# Mutating a minibinder against an Ostreococcus fibrillin-domain protein

The target was a plastid lipid-associated protein/fibrillin conserved domain-containing protein from Ostreococcus.

Target sequence: MRRASSSRASSSSSSSSLFELVDASRRGVGVAPNDDARRDIERAIDALASTTRAKGDDARSNNAKSYARWELAYTTEKETLWLLGLKTRSKTRAFQTLREDAKTLSNEVVFNDGEVVFKVDAVVEESSRATMKFRFTAASLTFRDKFSIPIPPVGSGWFENVYVDDERRVSRDSRGDTLICVKVK

Starting binder: MREELEKLLRKSSDGSRKSFEKIMKYIEDFLSGKDYDEGDFMEALNAFDKSDSKRFVQFLIIIILAAAD

A model of the two together, with the target as the first chain:
Amino acid sequence: MRRASSSRASSSSSSSSLFELVDASRRGVGVAPNDDARRDIERAIDALASTTRAKGDDARSNNAKSYARWELAYTTEKETLWLLGLKTRSKTRAFQTLREDAKTLSNEVVFNDGEVVFKVDAVVEESSRATMKFRFTAASLTFRDKFSIPIPPVGSGWFENVYVDDERRVSRDSRGDTLICVKVK
Amino acid sequence: MREELEKLLRKSSDGSRKSFEKIMKYIEDFLSGKDYDEGDFMEALNAFDKSDSKRFVQFLIIIILAAAD
Repeated sequence: MRRASSSRASSSSSSSSLFELVDASRRGVGVAPNDDARRDIERAIDALASTTRAKGDDARSNNAKSYARWELAYTTEKETLWLLGLKTRSKTRAFQTLREDAKTLSNEVVFNDGEVVFKVDAVVEESSRATMKFRFTAASLTFRDKFSIPIPPVGSGWFENVYVDDERRVSRDSRGDTLICVKVK
Repeated sequence: MREELEKLLRKSSDGSRKSFEKIMKYIEDFLSGKDYDEGDFMEALNAFDKSDSKRFVQFLIIIILAAAD
């Protein structure tokens, strides 16, 4: 049986191959939308999503595995990239926490090692096989655990957990943006 | 950070610009040890034009980070 040499060589995407590209990407900061690195990551995600769907069995398992605390490793979302790109004293870190018992999602952007924290909370209104629908309920900006500004929450949406394992999660949201994150611990 | 702040203010409505200036004044007063009137601060927040909500968040983050230095 003959192999198609070129498509075989380029078609195999593994989760480790995707995550090597992600590690080189500076979390998406400063990467133009038409950059080859971004295209390579998005193609690898498409292949991973296609492989997952071909198995026909992992969507519910992906949502069940997603209840954890995650640190951002890569995003295409412009608002998040703007925050990550601000000049700060320490590397800005971003986290998303999904809690099954409370049916909540919380996003945190942590500046200057925790001196300033931007937090956005949401309720998960629906969790189907691969999709989680949410609505923002609260937001705040906190300085040194002393001074906290409530920010009116705006918006709702959904995301799909394309891939989840013990270390990493890949999701795509209703705006067409990608999140790749690493489990904390 | 001042350059990012001025870019945001140029894109904002007059009503939101006025609210930004009030909010900035109160944050500066708080961080310099002056009295902080929470009622006046909340009044300025409530006067903010919600159509500028993205710029409001960006403004707050920039001014807090600038004040933290």

All structures and outcomes below were predicted by computer and judged at the interface, not measured.

## Mutant 1

The binder received two mutations in helix 4, F to L at position 56 and I to V at position 62. F56 had no steady target contact, while I62 rested on the target's W82. Predicted binding was improved, and this mutant became the reference. V62 still met W82, L56 made no steady contact, and the binder's L45 loosened from target I149. These contacts did not explain the gain.

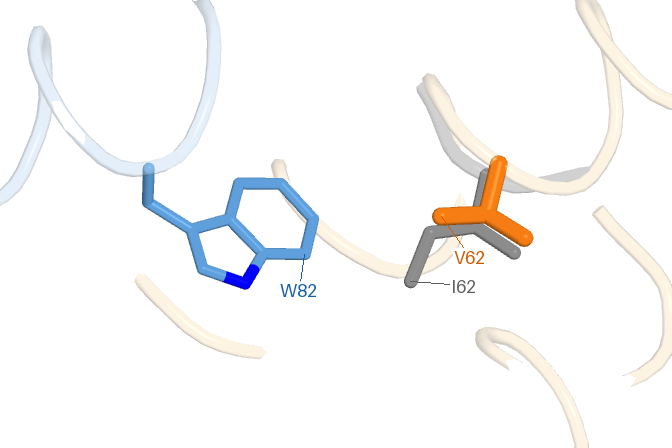
I to V at position 62 beside target W82, with the old side chain gray, the new one orange and target residues blue. Only one of the repeated predictions is pictured each time, with dashes for its possible hydrogen bonds; some don't hold up in repeat predictions, and the text doesn't count them.

## Mutant 2

The mutations were Y to L at position 26, K to E at position 54 and D to I at position 69. Y26 had no steady contact, K54 formed a salt bridge with target E79 near R175, and the terminal D69 formed another with target R89. The mutant was far inferior by the score, with no reliable binding arrangement. Removing both salt bridges and placing an acid beside E79 probably contributed.

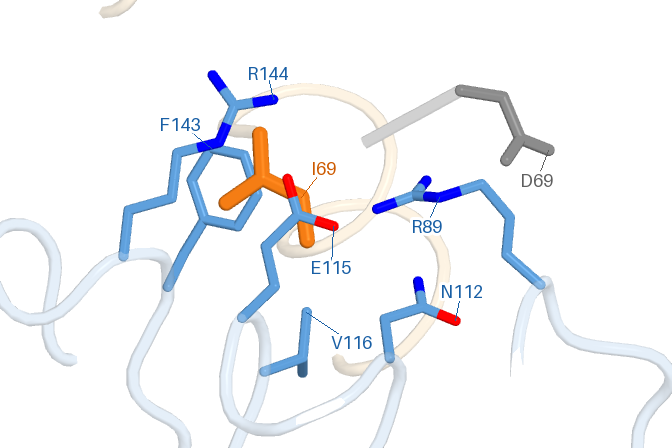
D to I at position 69, overlaid on the earlier pose, with target R89, N112 and E115.

## Mutant 3

This mutant combined M to W at position 1, F to N at position 30 and I to M at position 61. M1 touched target K87, F30 lay against F147, and I61 sat among L83, F111, F118 and L141. Predicted binding was sharply reduced. All three positions kept their partners, W1 adding L86 and M61 adding W82, but the binder's E4 lost L86 and its A68 lost F143. The new side chains may have shifted the fit.

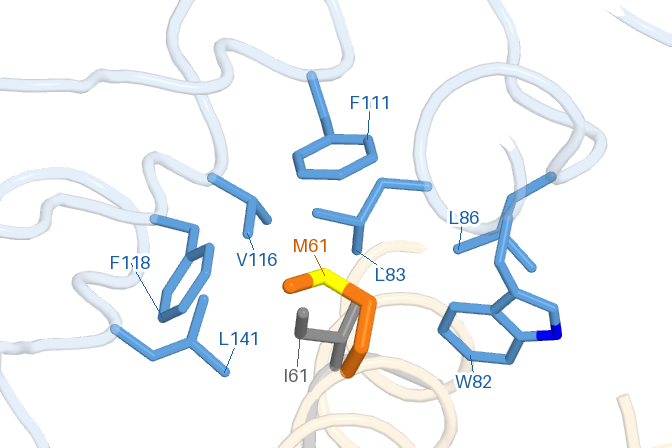
I to M at position 61 among target W82, L83, F111, F118 and L141.

## Mutant 4

Here the mutations were L to K at position 45, in helix 3, and D to H at position 69. L45 grazed target I149 and P150, and D69 paired with R89. The combination was predicted to diminish binding greatly, and no dependable pose emerged. A charge beside nonpolar residues, the removal of the acid facing R89, or both could have been responsible.

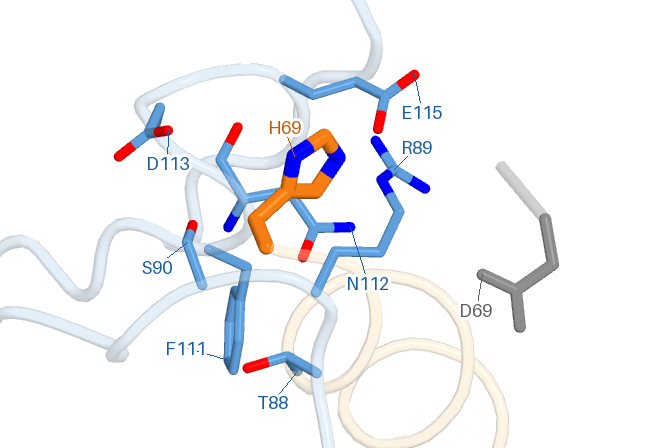
D to H at position 69, overlaid on the earlier pose, near target R89 and N112.

## Mutant 5

Three mutations came together: F to W at position 30, L to M at position 31 and L to K at position 65. The old residues touched target F147, F143 and the T88/F111/V116 patch, respectively. This was a much poorer predicted binder, whose placement was uncertain. Burying lysine against F111 and V116 was a plausible cause, although it was not tested alone.

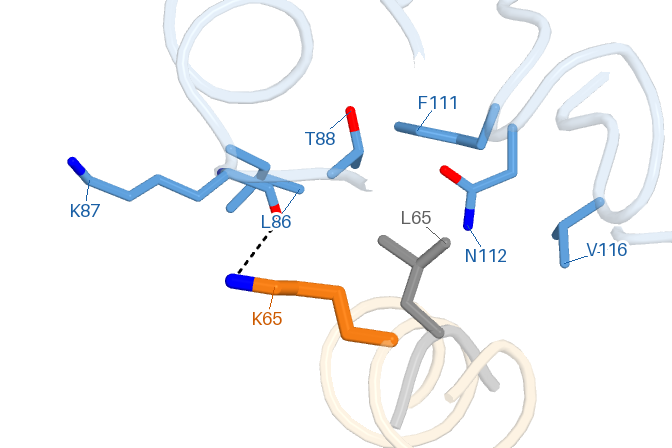
L to K at position 65 near target T88, F111 and V116.

## Mutant 6

The mutations were L to F at position 45 and I to W at position 64. L45 skimmed target I149 and P150, while I64 nestled against V116, L141, F143 and F147. Predicted binding fell steeply, and the complex could not be modelled with confidence. The rings may have been too bulky, especially in the enclosed space at position 64.

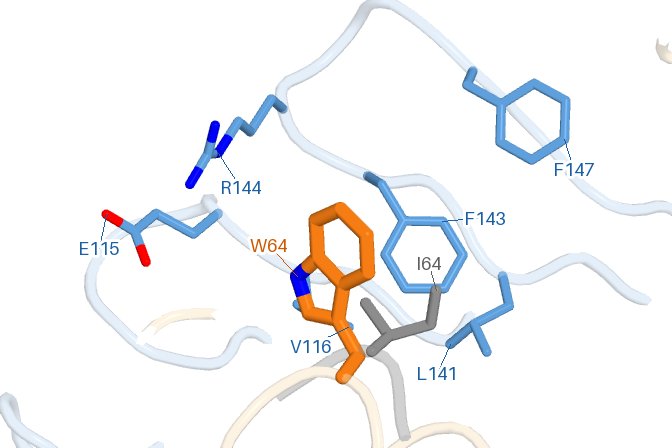
I to W at position 64 among target V116, L141, F143 and F147.

## Mutant 7

This mutant carried E to F at position 4, F to L at position 41 and L to R at position 45. E4, in helix 1, touched target L86, F41 leaned on I149, and L45 brushed I149 and P150. By the score it was far inferior, and it lacked a trustworthy pose. Shrinking F41 and adding a charge nearby may have spoiled the nonpolar cover over I149.

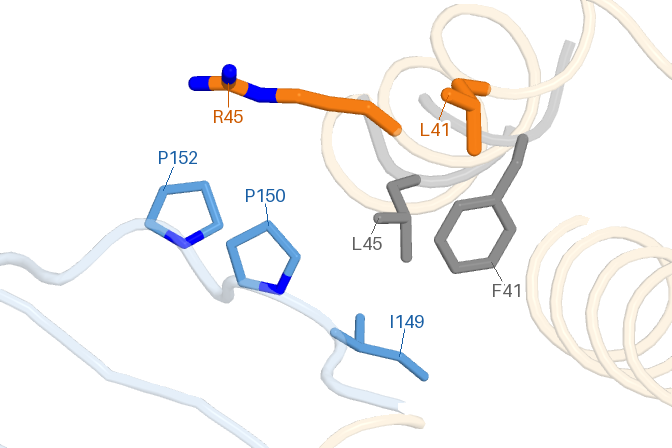
F to L at position 41 and L to R at position 45, overlaid on the earlier pose, with target I149, P150 and P152.

## Mutant 8

The mutations were F to Q at position 30, L to N at position 31 and I to V at position 64. F30 and L31, in helix 2, met target F147 and F143, and I64 touched both, plus V116 and L141. Predicted binding was essentially unchanged, and the reference was kept. Q30 retained F147, V64 lost it, and N31 hydrogen-bonded to target K146. That bond may have offset other losses, including the binder's K54 salt bridge and its L65 contact with T88.

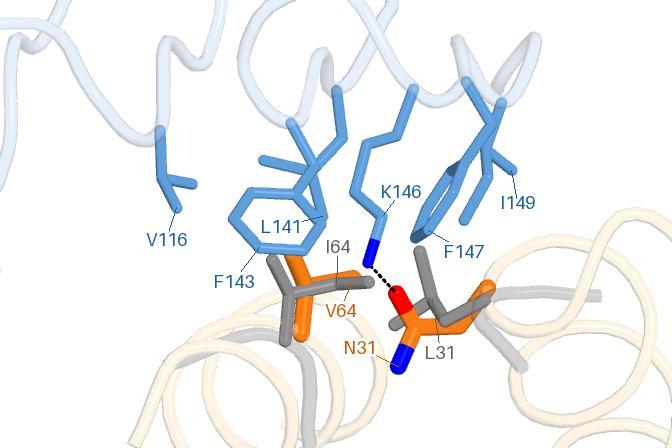
I to V at position 64 and L to N at position 31, with target V116, L141, F143, K146 and F147.

## Mutant 9

The single mutation was K to R at position 50, a helix 3 site with no steady target contact. The score showed no real difference, so the mutation was not retained. R50 also stayed clear of the target, as suited an exchange of like charges outside the interface.

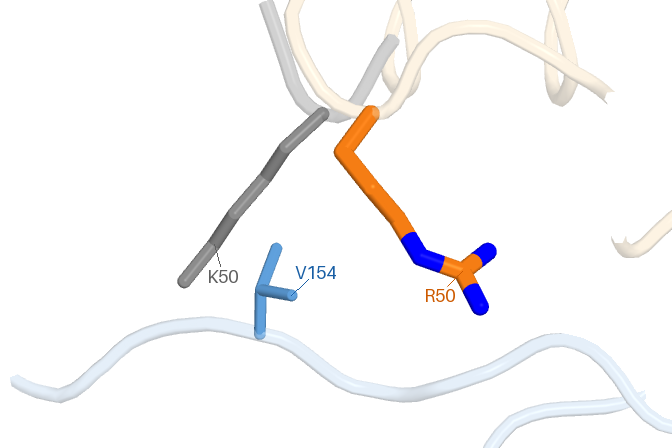
K to R at position 50, shown with target V154.

## Mutant 10

The mutation was L to V at position 65, where leucine touched target T88, F111 and V116. It was predicted to diminish binding. V65 kept F111 and V116 but missed T88, and the binder's M1 lost K87. Valine probably filled the site less well, and it also favors helices less than leucine.

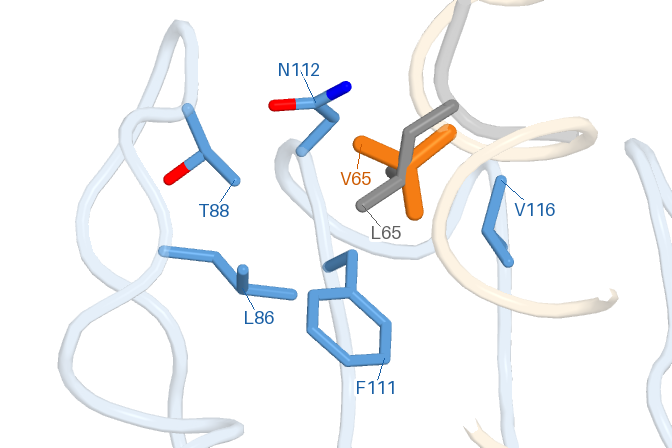
L to V at position 65 with target T88, F111 and V116.

## Mutant 11

This mutant paired M to F at position 1 with L to M at position 65. M1 lay against target K87, and L65 against T88, F111 and V116. The result was a poorer predicted binder. F1 met L86 instead, and M65, like valine, held only F111 and V116. Leucine's shape may have mattered beyond its hydrophobicity, although F1 could have shared the blame.

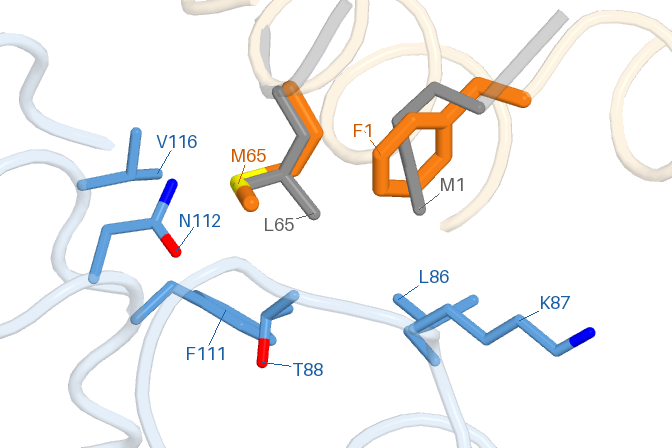
L to M at position 65 and M to F at position 1, with target L86, K87, T88, F111 and V116.

## Mutant 12

The mutations were L to N at position 31, I to V at position 61 and I to V at position 64. L31 touched target F143, and the isoleucines covered the hydrophobic surface from L83 and F118 to F147. Predicted binding stayed about level, leaving the reference in place. V61 lost F118, V64 kept its partners, and N31 again bonded to K146. That bond and added contacts, binder L8 with W82 and L45 with I149, may have compensated.

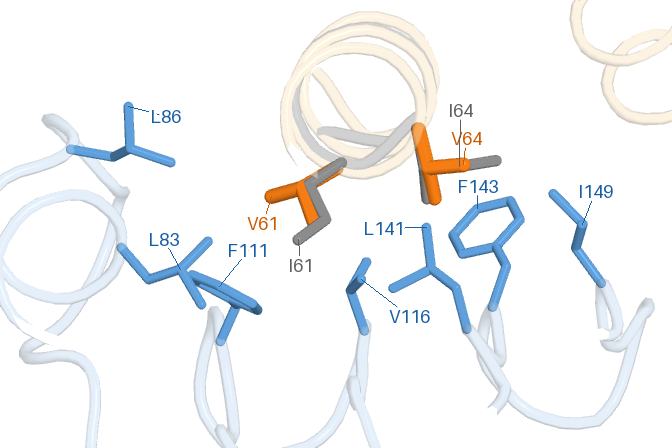
I to V at positions 61 and 64, with target L83, F111, V116, L141 and F143.

## Mutant 13

This mutant combined F to M at position 30, L to I at position 45 and Q to K at position 58. F30 rested on target F147, L45 grazed I149 and P150, and Q58 lay on W82. It was superior by the score and became the reference. M30 and K58 kept those partners, while I45 also brushed P152. Lysine may have suited the aromatic W82 and nearby acidic E79, but no mutation could be credited individually.

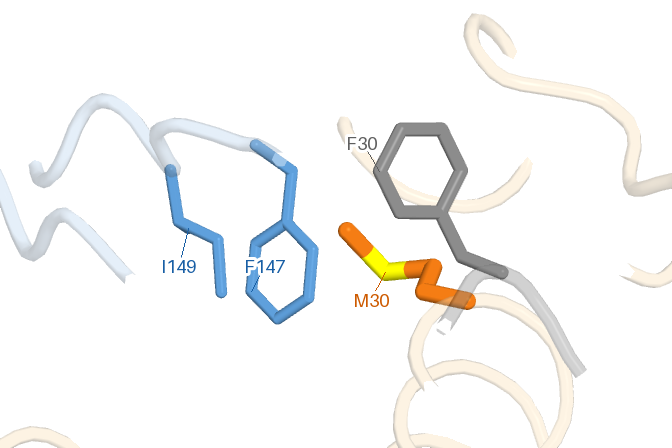
F to M at position 30 with target F147 and I149.

## Mutant 14

The mutation was D to A at position 49, a helix 3 residue without a steady target contact. It was predicted to boost binding and was carried into the reference. A49 now sat against target P152. A small, helix-favoring methyl group probably suited the proline ring better than a carboxylate, which prefers water.

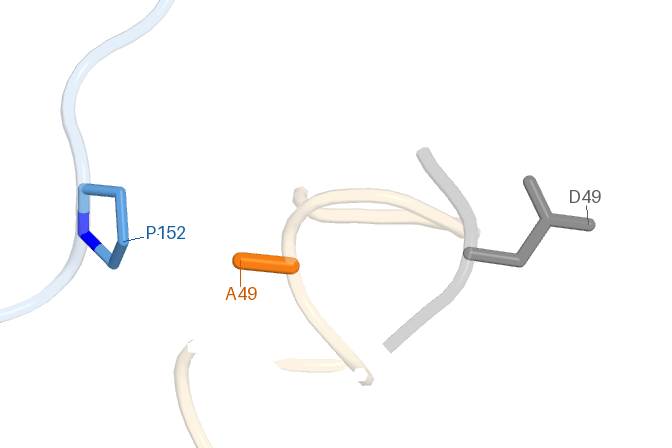
D to A at position 49 beside target P152, with the earlier binder overlaid on the mutant's pose.

## Mutant 15

The mutation was L to Y at position 56, where leucine only just reached target I151. Predicted binding was greatly reduced. Y56 grazed I151 and P152, while the binder's A49 lost P152, M30 lost I149 and K54 lost its packing against E79. The ring probably crowded this corner, consistent with the gain in mutant 1, which included removing phenylalanine here.

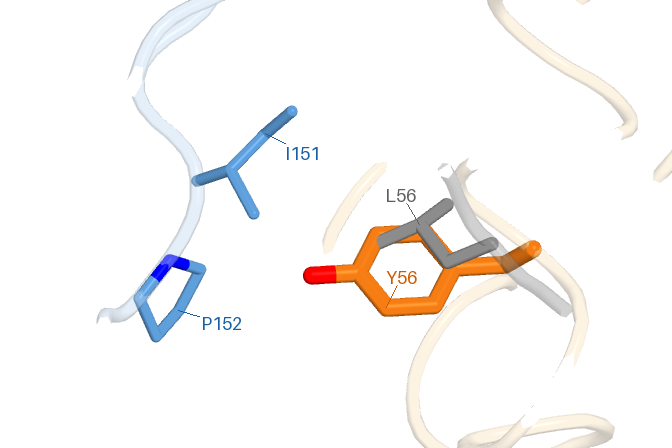
L to Y at position 56 with target I151 and P152.

## Mutant 16

The mutations were M to L at position 1, M to A at position 24 and L to N at position 31. M1 touched target L86 and K87, M24 had no steady contact, and L31 met F143 and F147, with a backbone hydrogen bond to K146. Predicted binding hardly moved, and the reference stood. L1 made only glancing contact, while N31 gave up the aromatic packing for a second bond to K146, apparently a fair exchange. The binder's E4 also gained a hydrogen bond to W82.

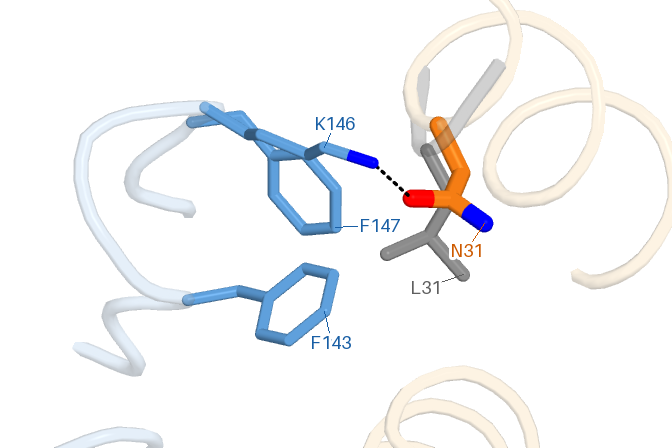
L to N at position 31 with target F143, K146 and F147.

## Mutant 17

This mutant carried K to R at position 58, V to I at position 62 and D to Y at position 69. K58 and V62 both touched target W82, and K58 and D69 formed salt bridges with E79 and R89, respectively. It was a far poorer predicted binder, with no convincing pose. Because the first two mutations were conservative, losing the acid was the likeliest cause.

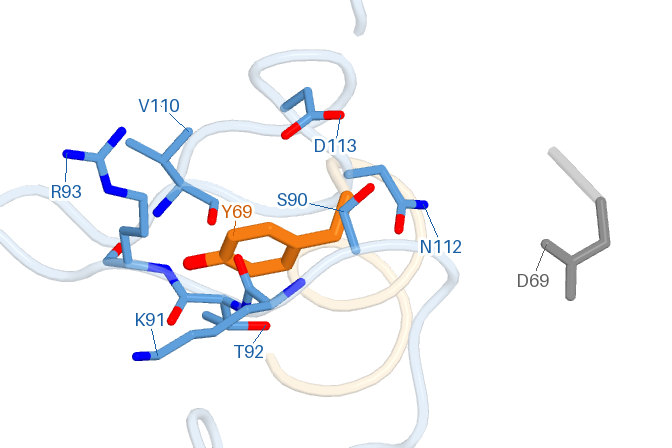
D to Y at position 69, overlaid on the earlier pose, near target S90, R93 and N112.

## Mutant 18

The mutations were M to Q at position 30 and I to V at position 61. M30 touched target F147 and I149, and I61 touched L83, F111, F118 and L141. The mutant was inferior by the score. Q30 lost I149 and V61 lost F118, although the binder's I27 gained I149 and I45 gained P152. Each mutation had earlier appeared in a neutral mutant containing N31, so their cost probably depended on context.

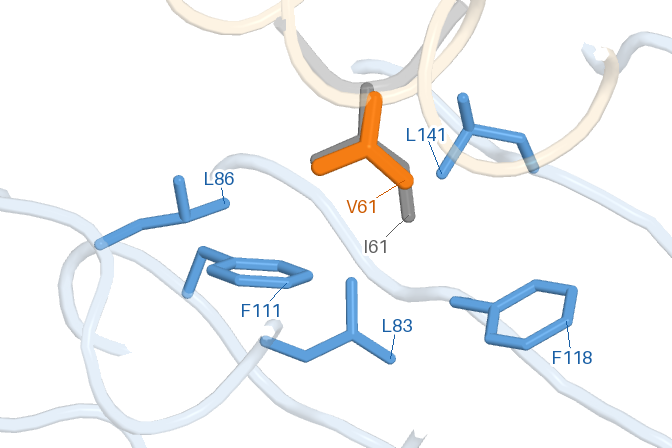
I to V at position 61 with target L83, F111, F118 and L141.

## What the predictions favored

Mutant 14 was the best design, far superior to the start by the score and confidently modelled. It carried M30, I45, A49, L56, K58 and V62.

Final binder: MREELEKLLRKSSDGSRKSFEKIMKYIEDMLSGKDYDEGDFMEAINAFAKSDSKRLVKFLIVIILAAAD

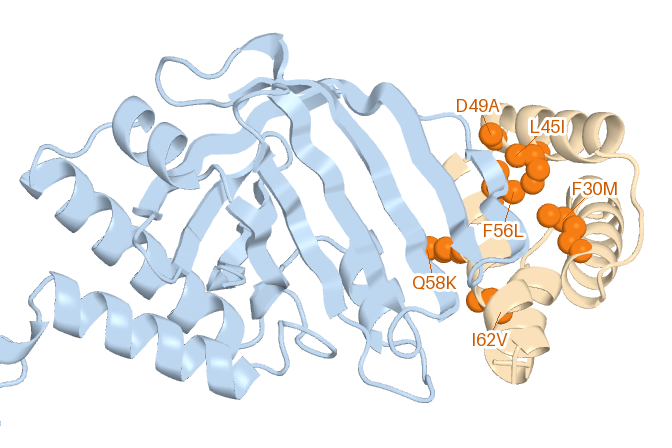
The final complex, with the target pale blue, the binder pale orange and side chains that differ from the start as orange spheres.

The predictions favored aliphatic side chains along binder helix 4. V57, L60, I61, I64 and L65 covered the target's hydrophobic surface around F111, V116, F118, L141, F143 and I151. Leucine did best at position 65, while valine was tolerated at 64 and only sometimes at 61.

Along the target's F147 to P152 stretch, the favored binder residues were nonpolar M30, F41, M42 and I45, with a small alanine at 49. Position 31 accepted either leucine for packing or asparagine for bonding to K146.

At the edges, the predictions favored lysines at binder positions 54 and 58 near target E79, and aspartate at 69 facing R89. Every mutant lacking D69 fared badly, though each had other mutations. The clearest things to avoid were tyrosine at position 56 and an acid at 49. Charged or aromatic residues at 45, tryptophan at 64 and lysine at 65 were also suspect, on evidence from combinations alone.